# Fitting an antibody Fv to a bacterial ubiquitin-like domain

The target is a ubiquitin-like domain-containing protein from Bacillota, possibly just one domain of it.

Target sequence: MNEKMSINIEIPGINTTHNFLVPSDMSVSKITVLVLQTLMEEYPDAQGSKNENHMLIQESTGKALVQNCGLKQLGIVNGETLLLV

Starting Fv: VH: DVQLQESGPSLVKPSQTLSLTCSVTGDSISSRRWSWIRKFPGNRLEYMGYVDSSGQSQYNPSLKSRISITRDTSKNQYYLDLNSVTTEDTATYYCANRYGIYWGQGTLVTVSA VL: DIVLTQSPATLSVTPGNSVSLSCRASQSAGVMFHWYQQKSHESPRLLIKYIFQLESGIPSRFSGSGSGTDFTLSINSVETEDFGMYFCQQIRPQKTTFGGGTKLEIK

Folding the sequences together gives this model.
Amino acid sequence: MNEKMSINIEIPGINTTHNFLVPSDMSVSKITVLVLQTLMEEYPDAQGSKNENHMLIQESTGKALVQNCGLKQLGIVNGETLLLV
Amino acid sequence: DVQLQESGPSLVKPSQTLSLTCSVTGDSISSRRWSWIRKFPGNRLEYMGYVDSSGQSQYNPSLKSRISITRDTSKNQYYLDLNSVTTEDTATYYCANRYGIYWGQGTLVTVSA
Amino acid sequence: DIVLTQSPATLSVTPGNSVSLSCRASQSAGVMFHWYQQKSHESPRLLIKYIFQLESGIPSRFSGSGSGTDFTLSINSVETEDFGMYFCQQIRPQKTTFGGGTKLEIK
């Protein structure tokens, strides 16, 4: 059974925060796609978001997360806040 | 559109508490992080701290012993209290969201006997 | 603490010329790094966010670059409205800091 992690994803551009439960080995790129799909369903007026290059940032360090790594590999812990920009 | 407006006294005596209010319109204060920043004479900016969406606050360590940032979600306002002020606390005080997208116009507070 | 050092302190330029403003961090600032403009008697105005992203409504003559400890704000073909103070900022939950500023003035 794959270990799962609870994370808070804050989207400063549209002033919202969502909690996601994701496999700890899911890549940052896949998490980004999942979150963007969720945003398009809930916030259809978020123009331009779908086709832009986005990054996840670990708030505590200010570092952009490496796209092909899982959150556990990057040292992200349960309950952390990541920024999608 | 989100708008922030500072209010409070323009003159405070040394040793008193400086108390300011930020009124927010166009957004709920419970959905974001809200900050206080000050600008000293000579153009130095100092980040003072913020209150988060759960009502918890984080403070600049240099101010932690005398600062309080609180909110009232029913009034859509958040507040700065700075205790035991000295003339070195004379500055223009700004409210802003955490990421610096929205700023109030700023209010000059002079600390003088 | 991450100390931000801006240079030069003052930059004199003739309108139409291009300039670069430097901000150096005492340790890696990551990507939570912004640039602000502040004109006399105004609030700071966000220009560039996350090192290189242009804020909505900011002219395309402004751009940002850098990584790690060295960051640059570039203004291509300076206009008279661009004169004023420029500040860099790094953001952390525990402590957010600003640079000391660069004054851009007419030559």

The site spans strands and their neighboring loops. Hydrophobic Met55, Ile57, Leu83 and Val85 are accompanied by acidic Glu10 and Glu59, the Pro12 to Asn15 stretch, and the loop containing Thr61 and Gly62.

Binder residues are marked VH or VL and numbered sequentially along each chain; unmarked residues belong to the target. Each mutant is compared with the parent, the best design so far. All structures and outcomes are computed, and none has been tested experimentally.

## 1. CDR-L1

VL Val31 to Gly: a worse binder, by prediction. The valine packs against Met55, Ile57 and Ala64 while its backbone hydrogen-bonds to Gly62. The mutant has no reliable pose, probably because glycine removes that hydrophobic contact and loosens the loop.

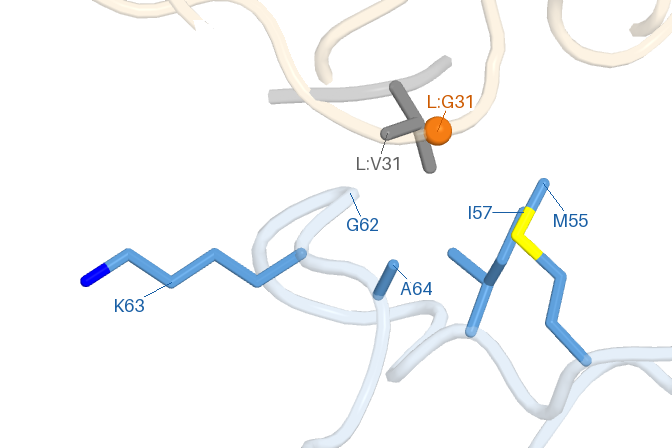
VL Val31 to Gly near Met55, Ile57, Gly62 and Ala64, with the old side chain gray, the new one orange and target residues blue. Throughout, dashed lines are the polar contacts of just the one model drawn; the text follows the consensus of the predictions, so the two can differ.

## 2. CDR-H3 and CDR-L2

For VH Tyr99 to Trp with VL Gln53 to Arg, predicted binding is higher. Tryptophan keeps the tyrosine's hydrogen bond to Glu10 and spreads a larger ring over Glu10, Pro12 and Leu83. Where glutamine only grazes Met55 and Val85, arginine hydrogen-bonds to the backbones of Asn53 and Val85. Either could be responsible, and both carry forward.

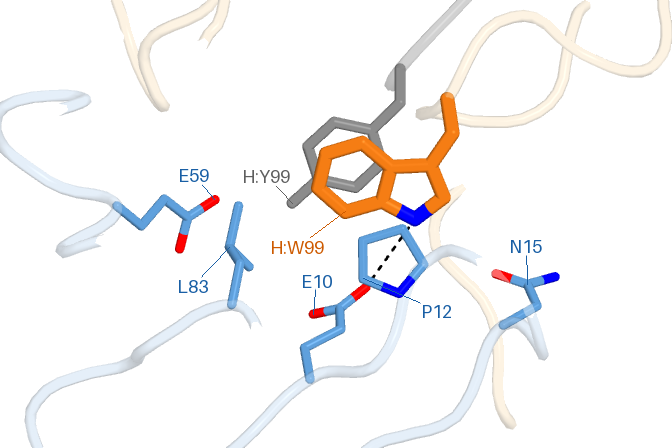
VH Tyr99 to Trp beside Glu10, Pro12 and Leu83.

## 3. CDR-H2 and CDR-L3

The mutant bearing VH Tyr50 to His and VL Arg92 to Asn is predicted to engage the target far less tightly than the parent. VH Tyr50 only brushes Glu59, whereas VL Arg92 lies against Thr61 and hydrogen-bonds to its backbone. Asparagine may be too short for that role, but no dependable pose emerges to show it.

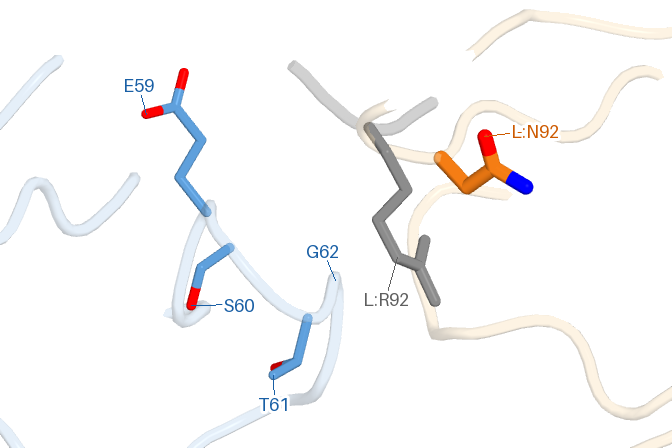
VL Arg92 to Asn beside Thr61 and Gly62.

## 4. CDR-L2

VL Tyr50 to Met with VL Arg53 to Leu: a much worse predicted binder, with no settled pose. The mutations remove an aromatic ring from Ile57 and Val85, along with the arginine's backbone hydrogen bonds. Hydrophobicity alone seems insufficient here.

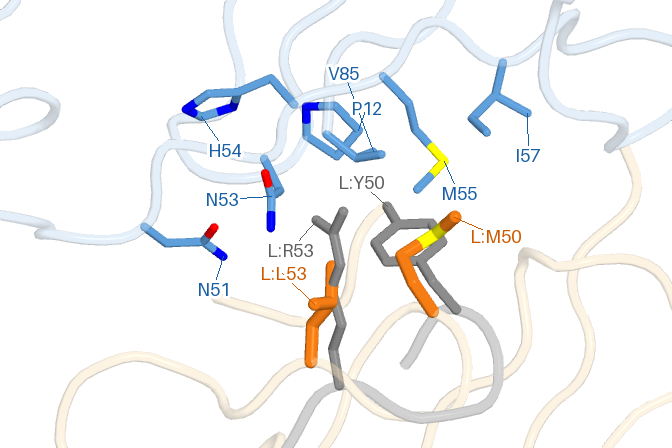
VL Tyr50 to Met and VL Arg53 to Leu near Asn53, Ile57 and Val85.

## 5. CDR-L1 and CDR-L3

For VL Val31 to Leu with VL Pro93 to Ser, modelled binding is far lower. Leucine adds bulk at the Met55 and Ile57 patch, and serine replaces a rigid ring resting on Glu59 and Ser60. Crowding or loop flexibility could explain the uncertain pose.

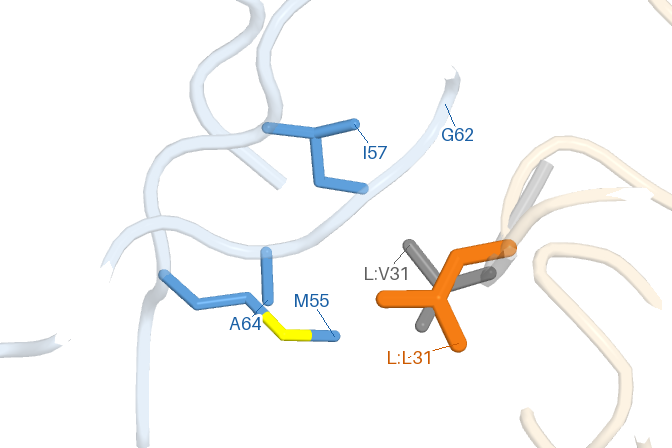
VL Val31 to Leu facing Met55, Ile57 and Ala64.

## 6. CDR-H2, CDR-H3 and CDR-L1

With VH Tyr50 to Arg, VH Arg98 to Asn and VL Gly30 to Ala, the Fv is expected to engage far less tightly. Both VH residues originally skim Glu59, and the glycine skims Gly62. Such slight contacts do not explain why the mutant lacks a reliable pose.

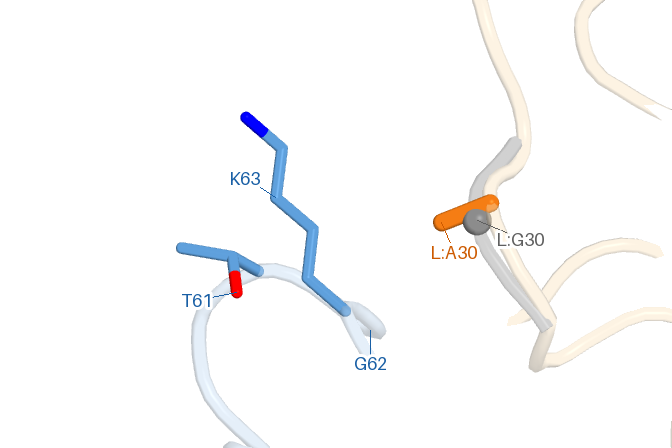
VL Gly30 to Ala near Thr61, Gly62 and Lys63.

## 7. CDR-L1 and CDR-L3

VL Gly30 to Phe, VL Arg92 to Phe and VL Pro93 to Asp: a much worse binder in the prediction. Two bulky rings arrive by the Thr61 and Gly62 loop, and an acid replaces the proline next to Glu59. Crowding and repulsion are plausible, though the pose is too uncertain to tell.

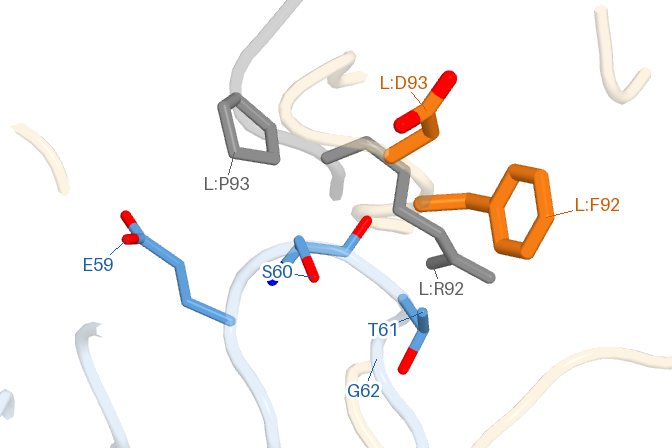
VL Arg92 to Phe and VL Pro93 to Asp along Glu59 to Gly62.

## 8. CDR-L2 and CDR-L3

For VL Arg53 to Ser, VL Arg92 to Lys and VL Pro93 to Ser, computed binding is far lower, without a dependable pose. Serine lacks the arginine's reach toward Asn53 and Val85, while both CDR-L3 contacts along Glu59 to Thr61 are altered. Keeping a positive charge at VL 92 does not rescue this combination.

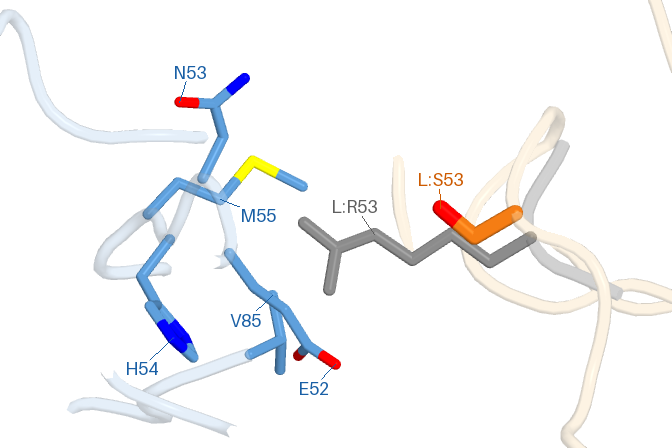
VL Arg53 to Ser near Asn53 and Val85.

## 9. CDR-H3 and CDR-L3

The mutant bearing VH Trp99 to Tyr and VL Arg92 to Ser is modelled as engaging far less tightly than the parent. The starting design holds a pose with this tyrosine, so the missing pose here may owe more to the small serine replacing the arginine against Thr61.

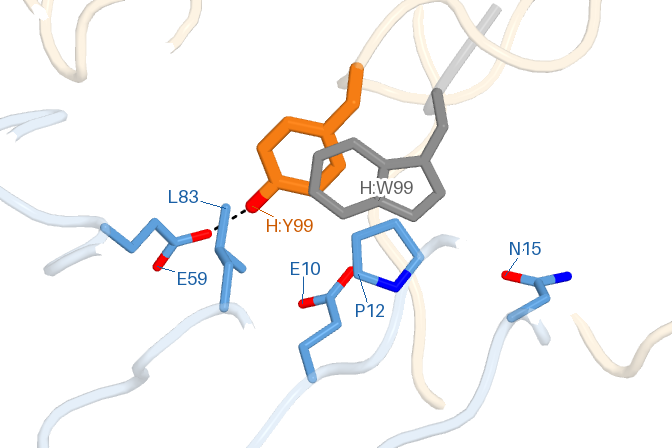
VH Trp99 to Tyr beside Glu10, Pro12 and Leu83.

## 10. CDR-L2

VL Arg53 to Gln: essentially no change in predicted binding. The hydrogen bonds to Asn53 and Val85 give way to glancing contacts with Met55 and Val85, at little apparent cost. This points to VH Trp99 as the source of mutant 2's gain. The parent keeps its arginine.

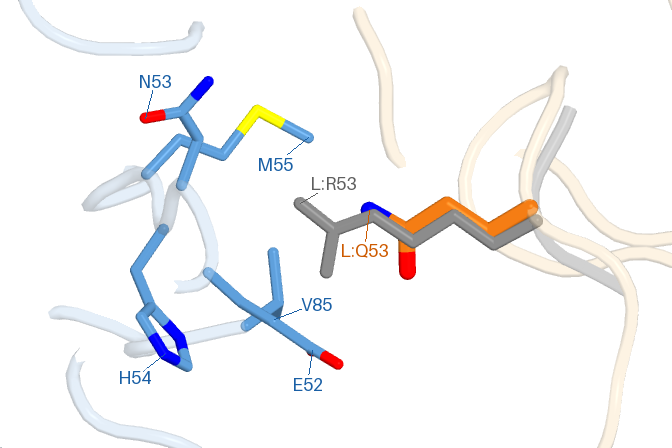
VL Arg53 to Gln near Asn53, Met55 and Val85.

## 11. CDR-L1

For VL Met32 to Leu, predicted binding is higher. Leucine retains the packing on Ile57, Gly62 and Leu83 and adds Glu59; its branched, less flexible side chain probably fits this surface better. Elsewhere, VH Arg98 gains a salt bridge to Glu59, and VH Ser31 gains hydrogen bonds to Asn15 as VH Arg32 loses one. This mutant becomes the parent.

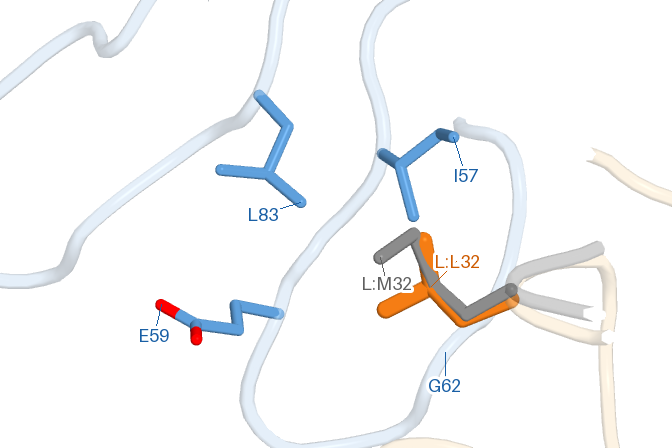
VL Met32 to Leu among Ile57, Glu59, Gly62 and Leu83.

## 12. CDR-H1

With VH Ser31 to Arg and VH Arg33 to Tyr, the Fv is predicted to engage less tightly. The new arginine loses the serine's hydrogen bonds to Asn15. Tyrosine rests on Glu10 and Thr17 but cannot reproduce the salt bridges to Glu10 and Glu59. A new bridge from VH Arg98 to Glu10 apparently fails to compensate, and some VL packing is lost too.

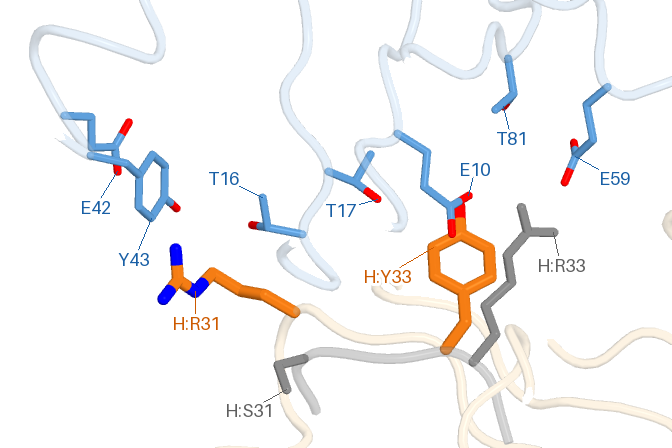
VH Ser31 to Arg and VH Arg33 to Tyr near Glu10, Thr16, Thr17 and Glu59.

## 13. CDR-L1

VL Gly30 to Arg: a much worse predicted binder. Arginine packs against Gly62, which the glycine hardly reaches, but brings its positive charge close to Lys63. Repulsion is a likely contributor, and VH Ser31 also loses its bonds to Asn15. Since the combinations containing alanine or phenylalanine here fare badly too, glycine itself may matter.

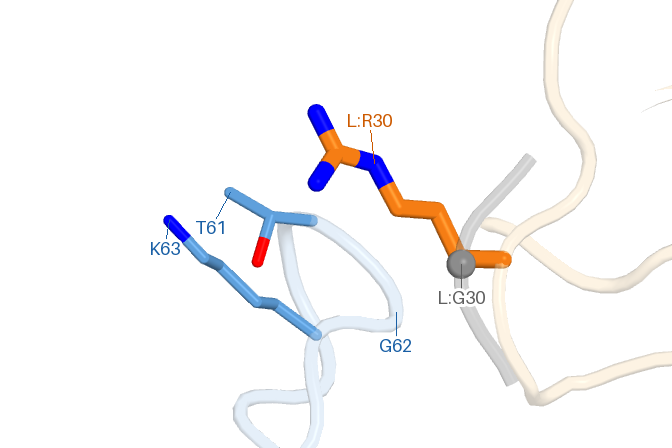
VL Gly30 to Arg beside Gly62 and Lys63.

## 14. CDR-L2 and CDR-L3

For VL Tyr50 to Ala with VL Arg92 to Lys, expected binding is far lower, and the pose is unresolved. Alanine cannot cover Ile57 and Val85 as the ring does, and lysine may not reproduce the arginine's fit against Thr61. Their effects cannot be separated.

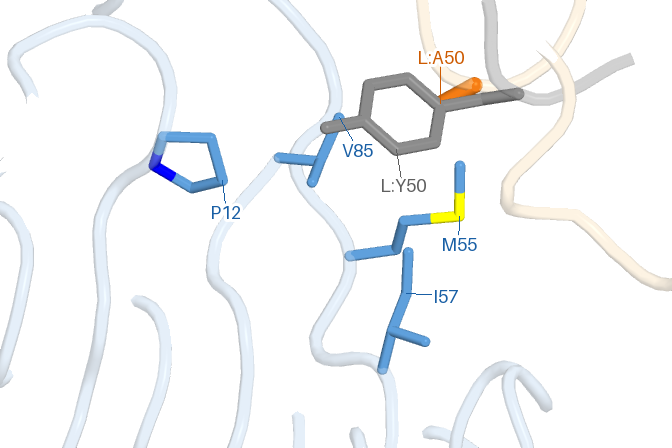
VL Tyr50 to Ala facing Ile57 and Val85.

## 15. CDR-H3 and CDR-L3

The mutant bearing VH Trp99 to Glu and VL Pro93 to Leu is predicted to engage far less tightly, with no credible pose. Glutamate removes the ring from Pro12 and Leu83 and probably repels Glu10. Losing the proline by Glu59 and Ser60 may add to the damage.

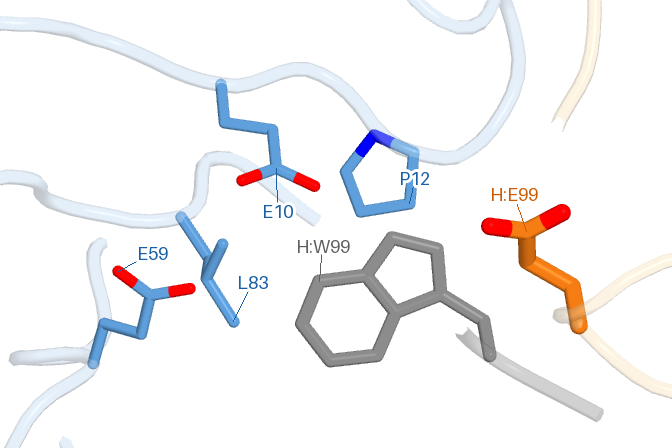
VH Trp99 to Glu beside Glu10, Pro12 and Leu83.

## 16. CDR-H1 and CDR-L3

VH Ser31 to Thr, VH Arg32 to Gly and VL Arg92 to Leu: a better binder, by prediction. Threonine hydrogen-bonds to the Asn15 backbone, while glycine gives up the arginine's bond and packing at Asn15. Leucine trades the Thr61 hydrogen bond for packing on Gly62, so arginine is not essential there. VH Arg98 also loses its salt bridge, and the contacts do not readily explain the gain. All three carry forward.

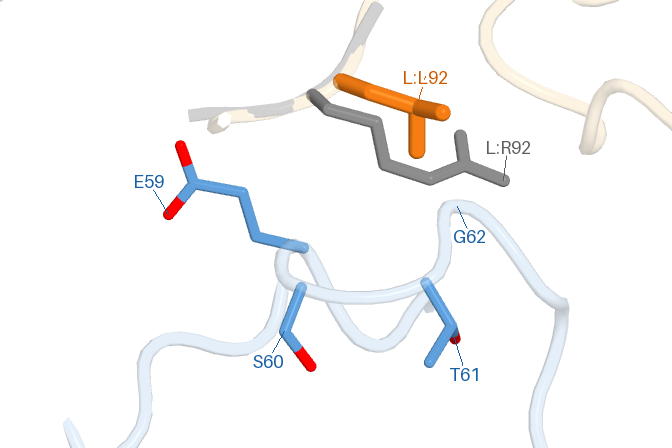
VL Arg92 to Leu along Glu59 to Gly62.

## 17. CDR-L1 and CDR-L2

For VL Val31 to Leu with VL Phe52 to Ser, modelled binding is lower. Leucine adds Met55 and Ala64 to the valine's current contacts with Ile57 and Gly62, while neither residue at VL 52 steadily touches the target. However, VH Asp27 and VH Thr31 lose their hydrogen bonds to Asn15, suggesting that extra local packing may shift the whole Fv.

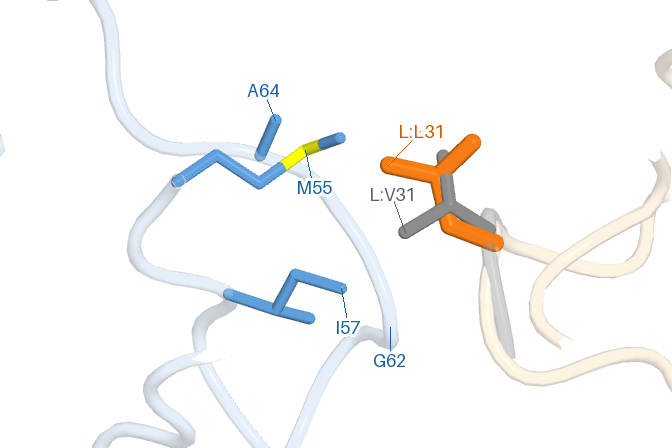
VL Val31 to Leu among Met55, Ile57, Gly62 and Ala64.

## 18. CDR-H1 and CDR-H3

With VH Thr31 to Ser and VH Ile101 to Leu, the Fv is expected to engage more tightly than the parent. Serine preserves the bond to the Asn15 backbone, and leucine packs against Pro12, which isoleucine only grazes. VL Arg53 also regains a bond to the Val85 backbone. The added packing may help, but neither mutation is isolated. Both are kept.

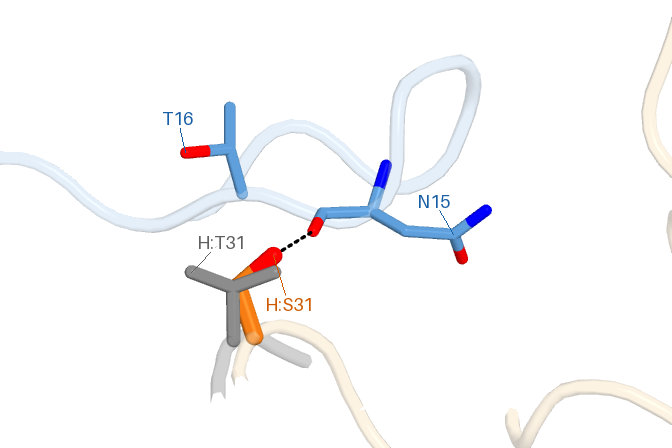
VH Thr31 to Ser near Asn15 and Thr16.

## What this target wants

Mutant 18 is the best design overall, with a confidently modelled interface and much better predicted binding than the start.

Final Fv: VH: DVQLQESGPSLVKPSQTLSLTCSVTGDSISSGRWSWIRKFPGNRLEYMGYVDSSGQSQYNPSLKSRISITRDTSKNQYYLDLNSVTTEDTATYYCANRWGLYWGQGTLVTVSA VL: DIVLTQSPATLSVTPGNSVSLSCRASQSAGVLFHWYQQKSHESPRLLIKYIFRLESGIPSRFSGSGSGTDFTLSINSVETEDFGMYFCQQILPQKTTFGGGTKLEIK

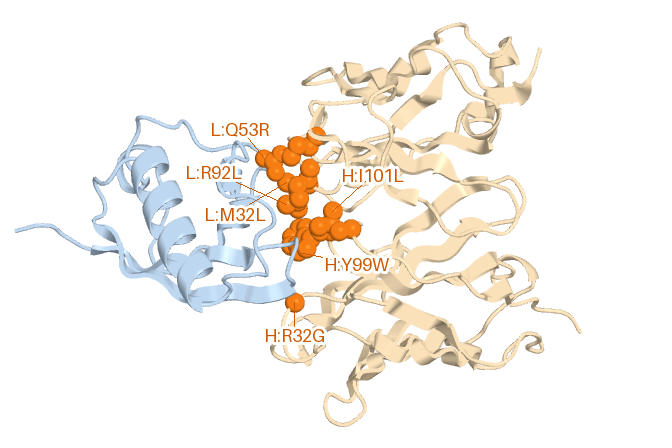
The final complex, with the target pale blue, the binder pale orange and side chains that differ from the start as orange spheres.

The predictions favor hydrophobic coverage of Ile57, Leu83 and Val85 by VL Val31, VL Leu32 and VL Tyr50, with the valine's backbone bonded to Gly62. The clearest individual gains come from VL Leu32 and from VH Trp99, which covers Pro12 and Leu83 while hydrogen-bonding to Glu10.

Around that core, the favored design uses positive VH Arg33 to bridge Glu10 and Glu59. VH Asp27, VH Ser31, the VH Gly32 backbone and VH Asn97 hydrogen-bond to Asn15, and VH Leu101 packs on Pro12. VL Leu92 and VL Pro93 lie along Glu59 to Gly62, while VL 53 accepts arginine or glutamine.

The predictions argue against glycine at VL 31 and positive charge at VL 30, near Lys63. On weaker evidence from combined mutations, they also disfavor acids facing Glu10 or Glu59, leucine at VL 31, and replacing VH Arg33, VL Tyr50 or VL Pro93.